# Reshaping a minibinder's interface with a proline-rich signal peptide protein

The starting design is a 64-residue minibinder with an N-terminal loop and three helices. It sits across two neighbouring stretches of a proline-rich signal peptide protein from Gammaproteobacteria, of which the sequence here may be a single domain.

Target sequence: MHVFSVVKLTRKLLLMLALCWSVPAVAETFRVEHADVRKVGNGHILNASISYPLTPRVLEALEHGVPITFFQEIQLINEIPVLGPLWQWNRKVWRTELVYELRFHQLSRQYVLTAVSTQKFQTFPTIEEALASMGRINALTLPPEILLKHNRLQLRLRSGLDLHALPTPMRPGALLSTKWQLTSPWTEAKWY

Starting binder: EPFPRLSRDEERRLNRASRRAVRGGPAARRAFYRALFRIYRRYPKHYDFFRRFFDDEAEAALAA

Predicted complex (target, then binder):
């Protein structure tokens, strides 16, 4: 009567093997490719590169003239050891946010990238050039008063879409859809 | 222009429904999508954009 048990075991093994062959799709998201803090003279500067793989839904919105707003959030974190190397208390001691609006102008067929705080803009013939320009943080000066006051600092940064800046007709759909939730993970900068 | 100008009443109604949909459950979301498409049904290009733009949830709300 042991032949029946071998057949049942073989079916379970085949089902487990079939499950191993189904590979979940990896969702593309924004990514901080690198970030570093370098000492220059008596100051410190941040350099970073961020990739912005947009979904077809976001691209379609851009092509219809919908403005898309991006944020780049940068924080300095004071790392306070509590239990030696086993535990630390992290306190945010400084924060800034760079905000960009990307828009496609149909008549000129140009992508317009606007830094919201300064209202300075650049135009690009392709979206790839616009996103690459936005994703470069070159020599951003860090606040020396914060760096002088704290001994154990880490810098982290992330970037995402500001979905609340979308036109009203699009907000609930975008806020409830994973296709619009493209925020990068937090990435810690290397210090040199 | 990417979106037609709405009347002040239409925009207020849509904004209110939008805030409720973000905080609410499926019924509030369906109410928002019905209000949205009622406003934009006379604008075929924008109506078609919203049908393609939103996920199956929006399409289900319109079918009901």
């Amino acid at each position: 009567m042991h032949v029946f048990s071998v057949v049942k075991l073989t079916r379970k093994l085949l089902l487990m093997l079939a499950l191993c062959w189904s590979v979940p799709a990896v969702a593309e998201t924004f990514r901080v490719e690198h970030a570093d803090v370098r000492k220059v003279g008596n100051g410190h500067i941040l350099n970073a590169s961020i990739s912005y793989p947009l979904t077809p839904r976001v691209l379609e919105a851009l092509e219809h003239g919908v403005p898309i707003t991006f944020f780049q959030e940068i924080q300095l974190i004071n790392e306070i050891p509590v239990l030696g190397p086993l535990w630390q208390w992290n306190r945010k001691v400084w924060r800034t946010e760079l905000v960009y609006e990307l828009r496609f102008h149909q008549l000129s067929r140009q992508y317009v990238l606007t830094a919201v705080s300064t209202q300075k803009f650049q135009t690009f013939p392709t979206i790839e050039e616009a996103l690459a320009s936005m994703g470069r943080i070159n020599a951003l000066t860090l606040p020396p008063e914060i760096l002088l006051k704290h001994n154990r600092l880490q810098l982290r940064l992330r970037s995402g879409l500001d979905l609340h800046a979308l036109p009203t007709p699009m907000r609930p759909g975008a806020l409830l859809s994973t296709k619009w939730q493209l925020t990068s993970p937090w990435t810690e900068a290397k210090w040199y | 222009e990417p979106f037609p100008r709405l009347s002040r009443d239409e925009e207020r109604r849509l904004n209110r429904a939008s805030r409720r949909a973000v905080r609410g459950g499926p019924a509030a979301r369906r109410a928002f999508y019905r209000a949205l498409f009622r406003i934009y049904r006379r604008y075929p290009k924008h109506y078609d954009f919203f049908r393609r733009f939103f996920d199956d949830e929006a399409e289900a709300a319109l079918a009901a």

Binder helices 1 and 2 cover a largely nonpolar target stretch around Pro169, Pro172 and Leu176. Helix 3 reaches from target Met170 to a more polar helix carrying Arg57, Glu60 and His64, while the binder's loop rests on target Gly65, Val66 and Pro167. All structures and effects here are computed predictions, and real binding may differ.

## 1. Ala21 to Ile and Phe49 to Ala

Changing binder Ala21 to Ile and Phe49 to Ala has a negative predicted effect. Originally, Ala21 in helix 1 touches target Pro172, and Phe49 in helix 3 lies across target Glu60, Ala61 and His64. The mutant cannot be placed reliably on the target. Losing the ring or crowding the proline could each be responsible, and the starting design stays.

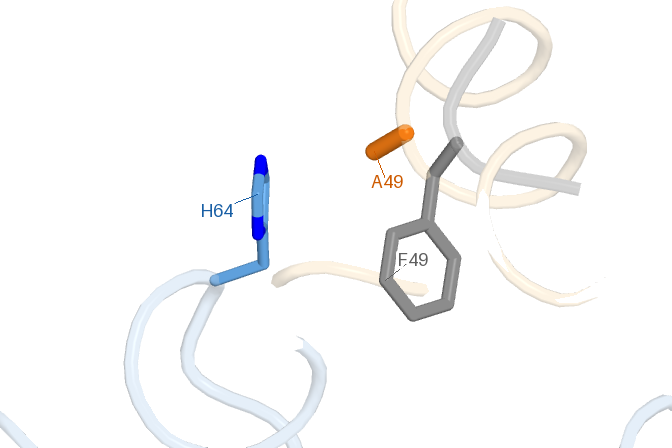
Phe49 to Ala near target His64, with the old binder laid onto the new pose, the old side chain gray, the new one orange and the target blue. In every panel, a dashed line is a polar contact in that particular model; the description keeps to bonds found in a majority of the models.

## 2. Leu14 to Ala and Phe53 to Tyr

With binder Leu14 to Ala and Phe53 to Tyr, predicted affinity falls. Leu14 in helix 1 originally meets target Pro169, while Phe53 in helix 3 nestles against target Arg57, Met170 and Trp180. The new binding position is too uncertain to show whether the shortened side chain or the added hydroxyl matters more. Neither is kept.

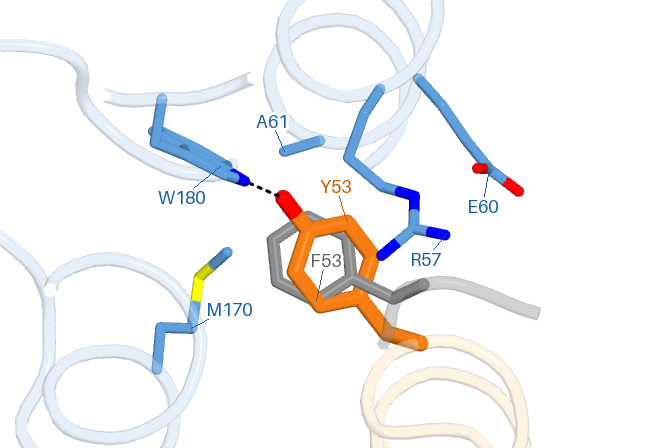
Phe53 to Tyr among target Arg57, Glu60, Ala61, Met170 and Trp180.

## 3. Phe53 to Gln

Binder Phe53 to Gln, on its own, is expected to enhance affinity greatly. Glutamine preserves the backbone hydrogen bond to target Arg57 and the packing against Arg57 and Met170. It adds hydrogen bonds to target Glu60, Trp180 and the Arg57 backbone.

An amide can both donate and accept hydrogen bonds, which probably suits this partly polar site better than a phenyl ring. The binder's loop also gains contact, although binder Arg52 loses a backbone hydrogen bond. This becomes the best design so far.

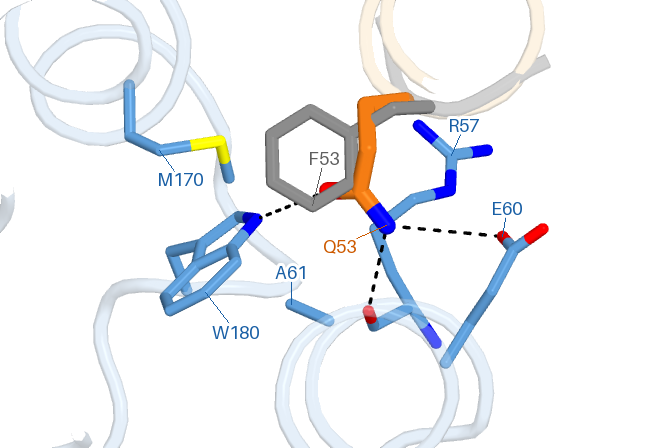
Phe53 to Gln among target Arg57, Glu60, Ala61, Met170 and Trp180.

## 4. Ser18 to Ala and Val22 to Leu

Predicted affinity falls sharply with Ser18 to Ala and Val22 to Leu, both in binder helix 1. Each position still touches target Pro172, but residue 22 loses target Leu175. That modest difference hardly explains so large a drop, and the pair is discarded.

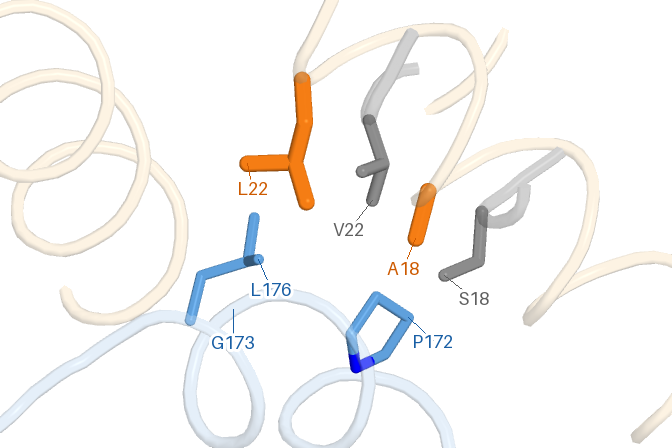
Val22 to Leu and Ser18 to Ala near target Pro172, Gly173 and Leu176, with the old binder laid onto the new pose.

## 5. Asn15 to Asp and Asp56 to Ser

Binder Asn15 to Asp and Asp56 to Ser leave predicted affinity about the same. Asn15 in helix 1 hydrogen bonds to target Thr168, which aspartate only grazes. Position 56 in helix 3 has no lasting target contact in either form. The hydrogen bond therefore seems dispensable here, though neither replacement is carried forward.

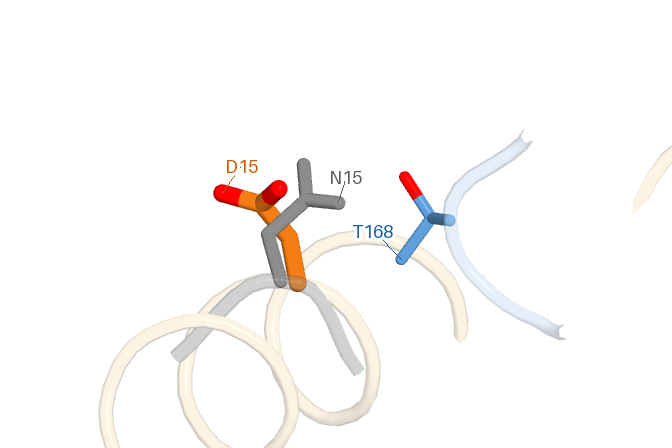
Asn15 to Asp beside target Thr168.

## 6. Val22 to Leu and Phe50 to Leu

The predicted effect of binder Val22 to Leu with Phe50 to Leu is positive. Residue 22 shifts from target Pro172 and Leu175 to Leu176. In helix 3, Leu50 keeps target Pro169 but gives up Met170, and binder Phe54 now reaches target Ala174. Some contacts disappear, including a hydrogen bond from binder His46 to target His64.

A smaller side chain at 50 may let helix 3 settle differently. Leu22 also appears in mutant 4, so its partner replacement seems to matter, but neither is tested alone. Both join Gln53 in the best design so far.

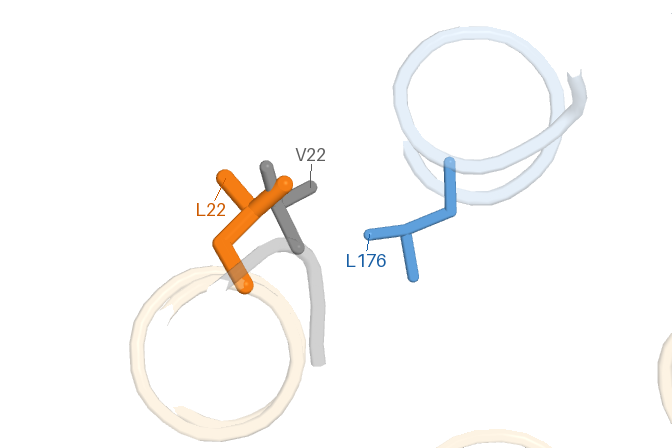
Val22 to Leu beside target Leu176, with the old binder laid onto the new pose.

## 7. Ala31 to Arg and Phe49 to Leu

For binder Ala31 to Arg and Phe49 to Leu, the predicted effect is neutral. Position 31 in helix 2 engages the target neither before nor after. Leu49 retains target Glu60 and His64 but loses the ring's contacts with Ala61, Val66 and Met170. Binder Gln53 picks up Met170 and binder Ser18 regains target Pro172, which may compensate. The best design so far is unchanged.

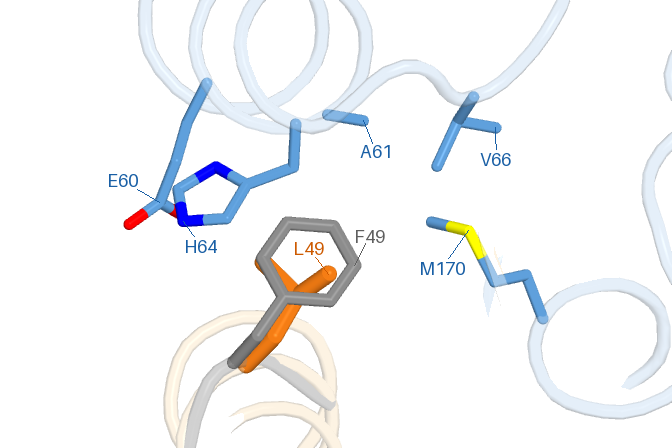
Phe49 to Leu with target Glu60, Ala61, His64, Val66 and Met170.

## 8. Leu50 to Phe and Glu57 to Asp

Binder Leu50 to Phe with Glu57 to Asp is expected to reduce affinity. The restored ring touches target Met170 again, and binder Phe54 loses target Ala174, reversing part of mutant 6. Further along helix 3, binder Glu57 hydrogen bonds to target Ser177, whereas the shorter aspartate finds no stable partner. Binder Asp56 also loses its salt bridge to target Arg57. Either replacement could be at fault, so Leu50 and Glu57 both remain plausible contributors, and both stay.

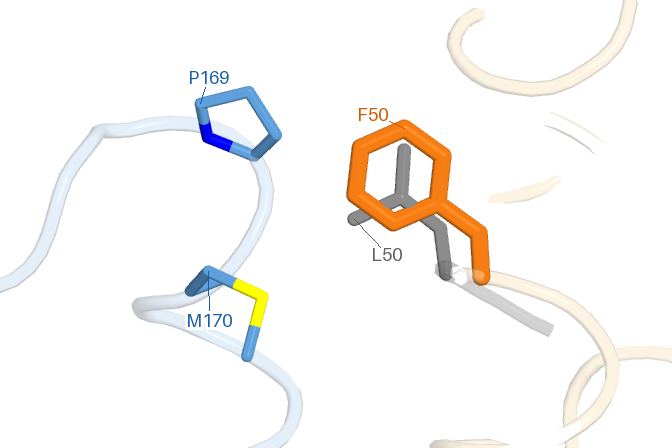
Leu50 to Phe beside target Pro169 and Met170.

## 9. Ser18 to Met and Phe49 to Met

Binder Ser18 to Met and Phe49 to Met have a strongly negative predicted effect. Met18 lies against target Thr168 and Pro172, where serine made only glancing contact. Met49 holds target His64 and Met170 but loses Glu60, Ala61 and Val66, and binder Glu57 lets go of target Ser177.

Leucine is tolerated at 49 in mutant 7, so losing the ring is unlikely to be the whole reason. Methionine's flexibility or the added bulk at 18 may contribute. Both are dropped.

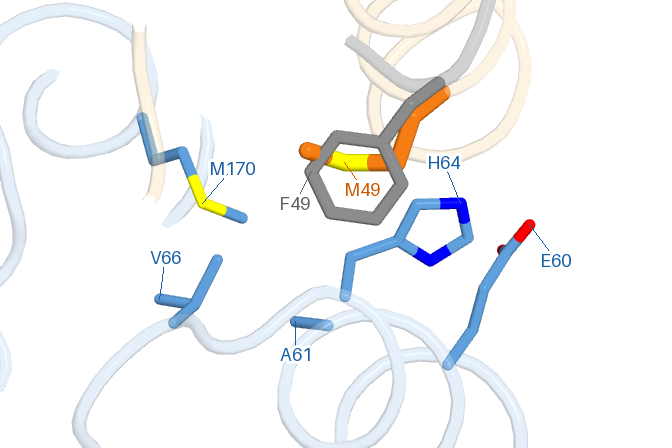
Phe49 to Met with target Glu60, Ala61, His64, Val66 and Met170.

## 10. Phe49 to Pro and Glu57 to Arg

Predicted affinity falls steeply with binder Phe49 to Pro and Glu57 to Arg. Beforehand, Phe49 covers the target patch around His64 and Glu57 bonds to target Ser177; afterwards, no dependable binding arrangement emerges. Proline may distort helix 3, and arginine may be repelled by target Arg57. Neither is retained.

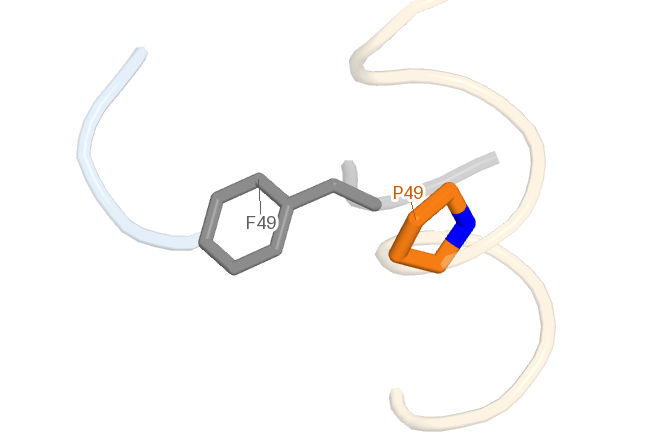
Phe49 to Pro, with the old binder laid onto the new pose.

## 11. Pro4 to Met and Arg52 to Glu

Binder Pro4 to Met with Arg52 to Glu is expected to reduce affinity substantially. Pro4, in the loop, only brushes target Thr168 and Pro169, while Arg52 in helix 3 forms a salt bridge with target Glu60. Glutamate would put like charges together there. That is a plausible cause, but the mutant's placement is uncertain and removing proline could also loosen the loop. The pair is set aside.

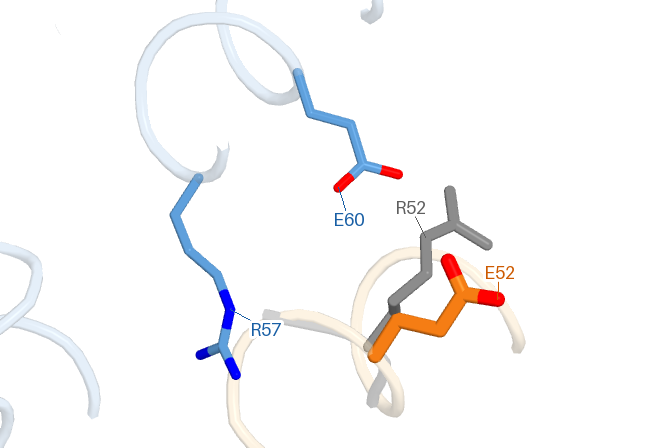
Arg52 to Glu near target Arg57 and Glu60.

## 12. His46 to Ala and Arg52 to Tyr

Predicted affinity rises with His46 to Ala and Arg52 to Tyr, both in binder helix 3. Position 46 loses only a faint contact with target His64. Tyr52 gives up arginine's salt bridge to target Glu60 and backbone hydrogen bond to target Arg57, and lies against both residues. Next door, binder Gln53 gains packing with target Met170 and Trp180.

A neutral ring may suit a surface bearing both charges, as it can rest on their side-chain carbons. The credit cannot be divided, and both replacements enter the best design so far.

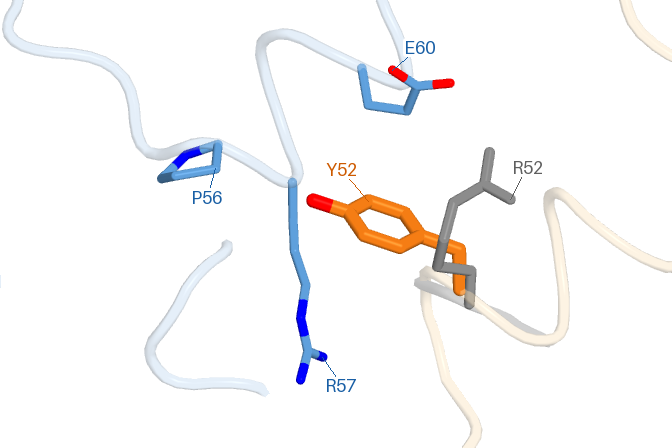
Arg52 to Tyr with target Pro56, Arg57 and Glu60.

## 13. Leu22 to Tyr and Glu57 to Pro

The predicted effect of binder Leu22 to Tyr and Glu57 to Pro is strongly negative. In the best design so far, Leu22 touches target Arg171, Pro172 and Leu175, and tyrosine does the same. Proline, however, loses Glu57's salt bridge to target Arg57 and hydrogen bond to target Ser177. Binder Phe49 and Phe54 also shed some packing, suggesting that helix 3 is disturbed. Neither replacement is adopted.

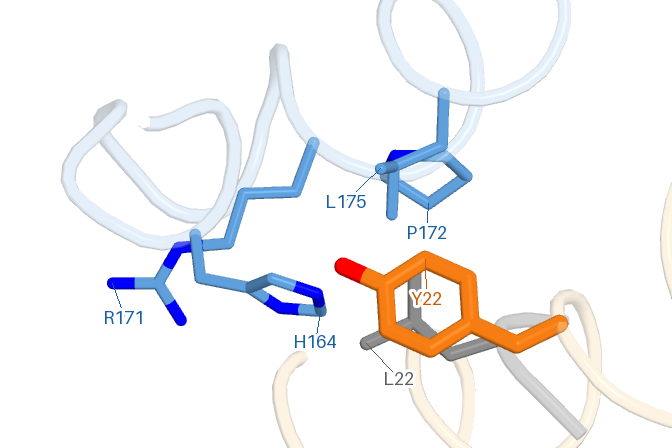
Leu22 to Tyr among target His164, Arg171, Pro172 and Leu175.

## 14. Tyr33 to Thr and Glu57 to Tyr

With binder Tyr33 to Thr and Glu57 to Tyr, predicted affinity falls a long way. Tyr33 in helix 2 only skims target Pro172 and Gly173, and threonine loses even that. Tyr57 keeps none of glutamate's links to target Arg57 and Ser177.

Every mutant that replaces binder Glu57 fares worse, suggesting that its charge and reach matter, although each carries a second replacement. This pair is discarded too.

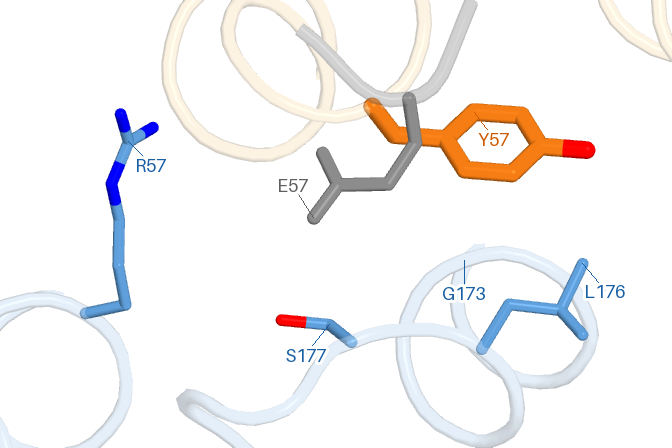
Binder Glu57 to Tyr near target Arg57, Gly173, Leu176 and Ser177.

## 15. Leu14 to Gln and Leu36 to Ile

Binder Leu14 to Gln and Leu36 to Ile are expected to reduce affinity greatly. Gln14 keeps target Thr168 and adds Pro169, while residue 36 in helix 2 touches Pro169 either way. Hydrogen bonds from binder Pro2 to target His64 and from binder Asn15 to target Thr168 vanish, and binder Glu1 gains a salt bridge to target Arg103.

These contacts do not readily explain the size of the drop. A polar residue at 14 or a β-branched one at 36 may upset packing between the binder's helices. Both leucines stay.

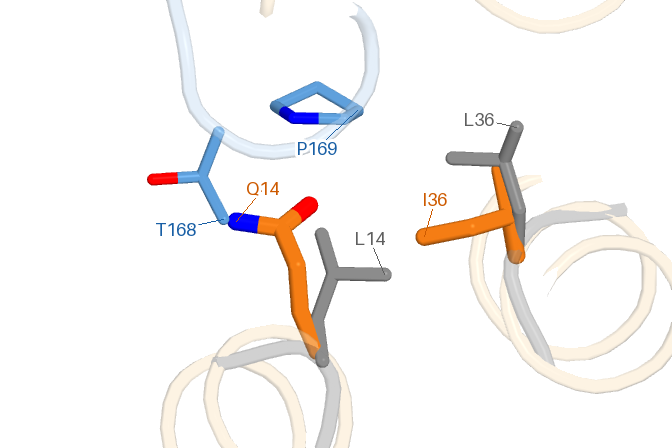
Leu14 to Gln and Leu36 to Ile beside target Thr168 and Pro169.

## 16. Lys45 to Asn and Asp56 to Glu

Predicted affinity is essentially unchanged by Lys45 to Asn and Asp56 to Glu in binder helix 3. Residue 45 remains at the fringe of target His64, and either acid at 56 forms a salt bridge with target Arg57, so side-chain length seems to matter little there. Neither is carried forward.

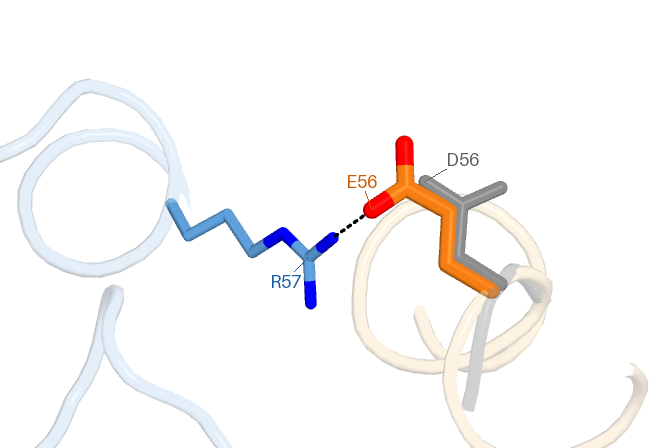
Asp56 to Glu beside target Arg57.

## The resulting design and what the predictions favor

The best design overall is mutant 12, with predicted affinity far above the start. It carries Val22 to Leu, His46 to Ala, Phe50 to Leu, Arg52 to Tyr and Phe53 to Gln.

Final binder: EPFPRLSRDEERRLNRASRRALRGGPAARRAFYRALFRIYRRYPKAYDFLRYQFDDEAEAALAA

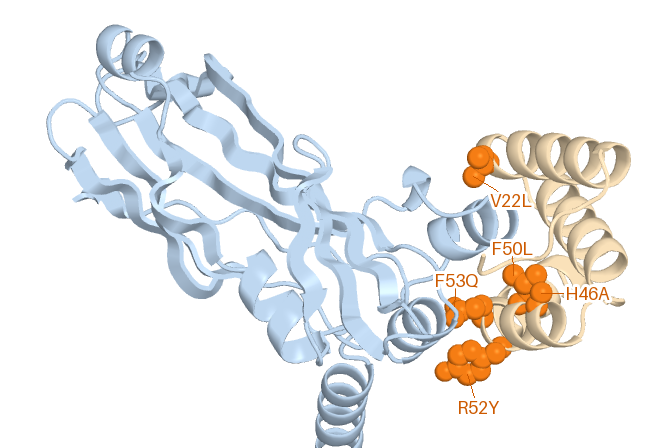
The whole final complex, with the target pale blue, the binder pale orange and side chains that differ from the start as orange spheres.

The predictions favor a nonpolar cover for the target's prolines. Binder Phe3, Phe32, Leu36, Tyr40 and Leu50 surround target Pro169, while binder Ala21, Leu22 and Phe32 meet target Pro172. Binder Phe49 and Phe54 flank target Met170, with leucine apparently tolerated at 49.

Around target Arg57, they favor matched polar groups. Glutamine at binder position 53 has the clearest support, being the only replacement tested alone; in the final design it hydrogen bonds to target Arg57 and Trp180. The favored binder also has a neutral aromatic at 52, an acid at 56, and a glutamate at 57 that reaches both target Arg57 and Ser177.

What to avoid is less certain, because it rests on paired replacements. The predictions argue against replacing binder Glu57, putting proline in helix 3, placing an acid at 52 opposite target Glu60, or using alanine or methionine at 49. They also favor leaving binder Leu14, Ser18 and Leu36 alone, even where a substitute keeps or adds target contacts.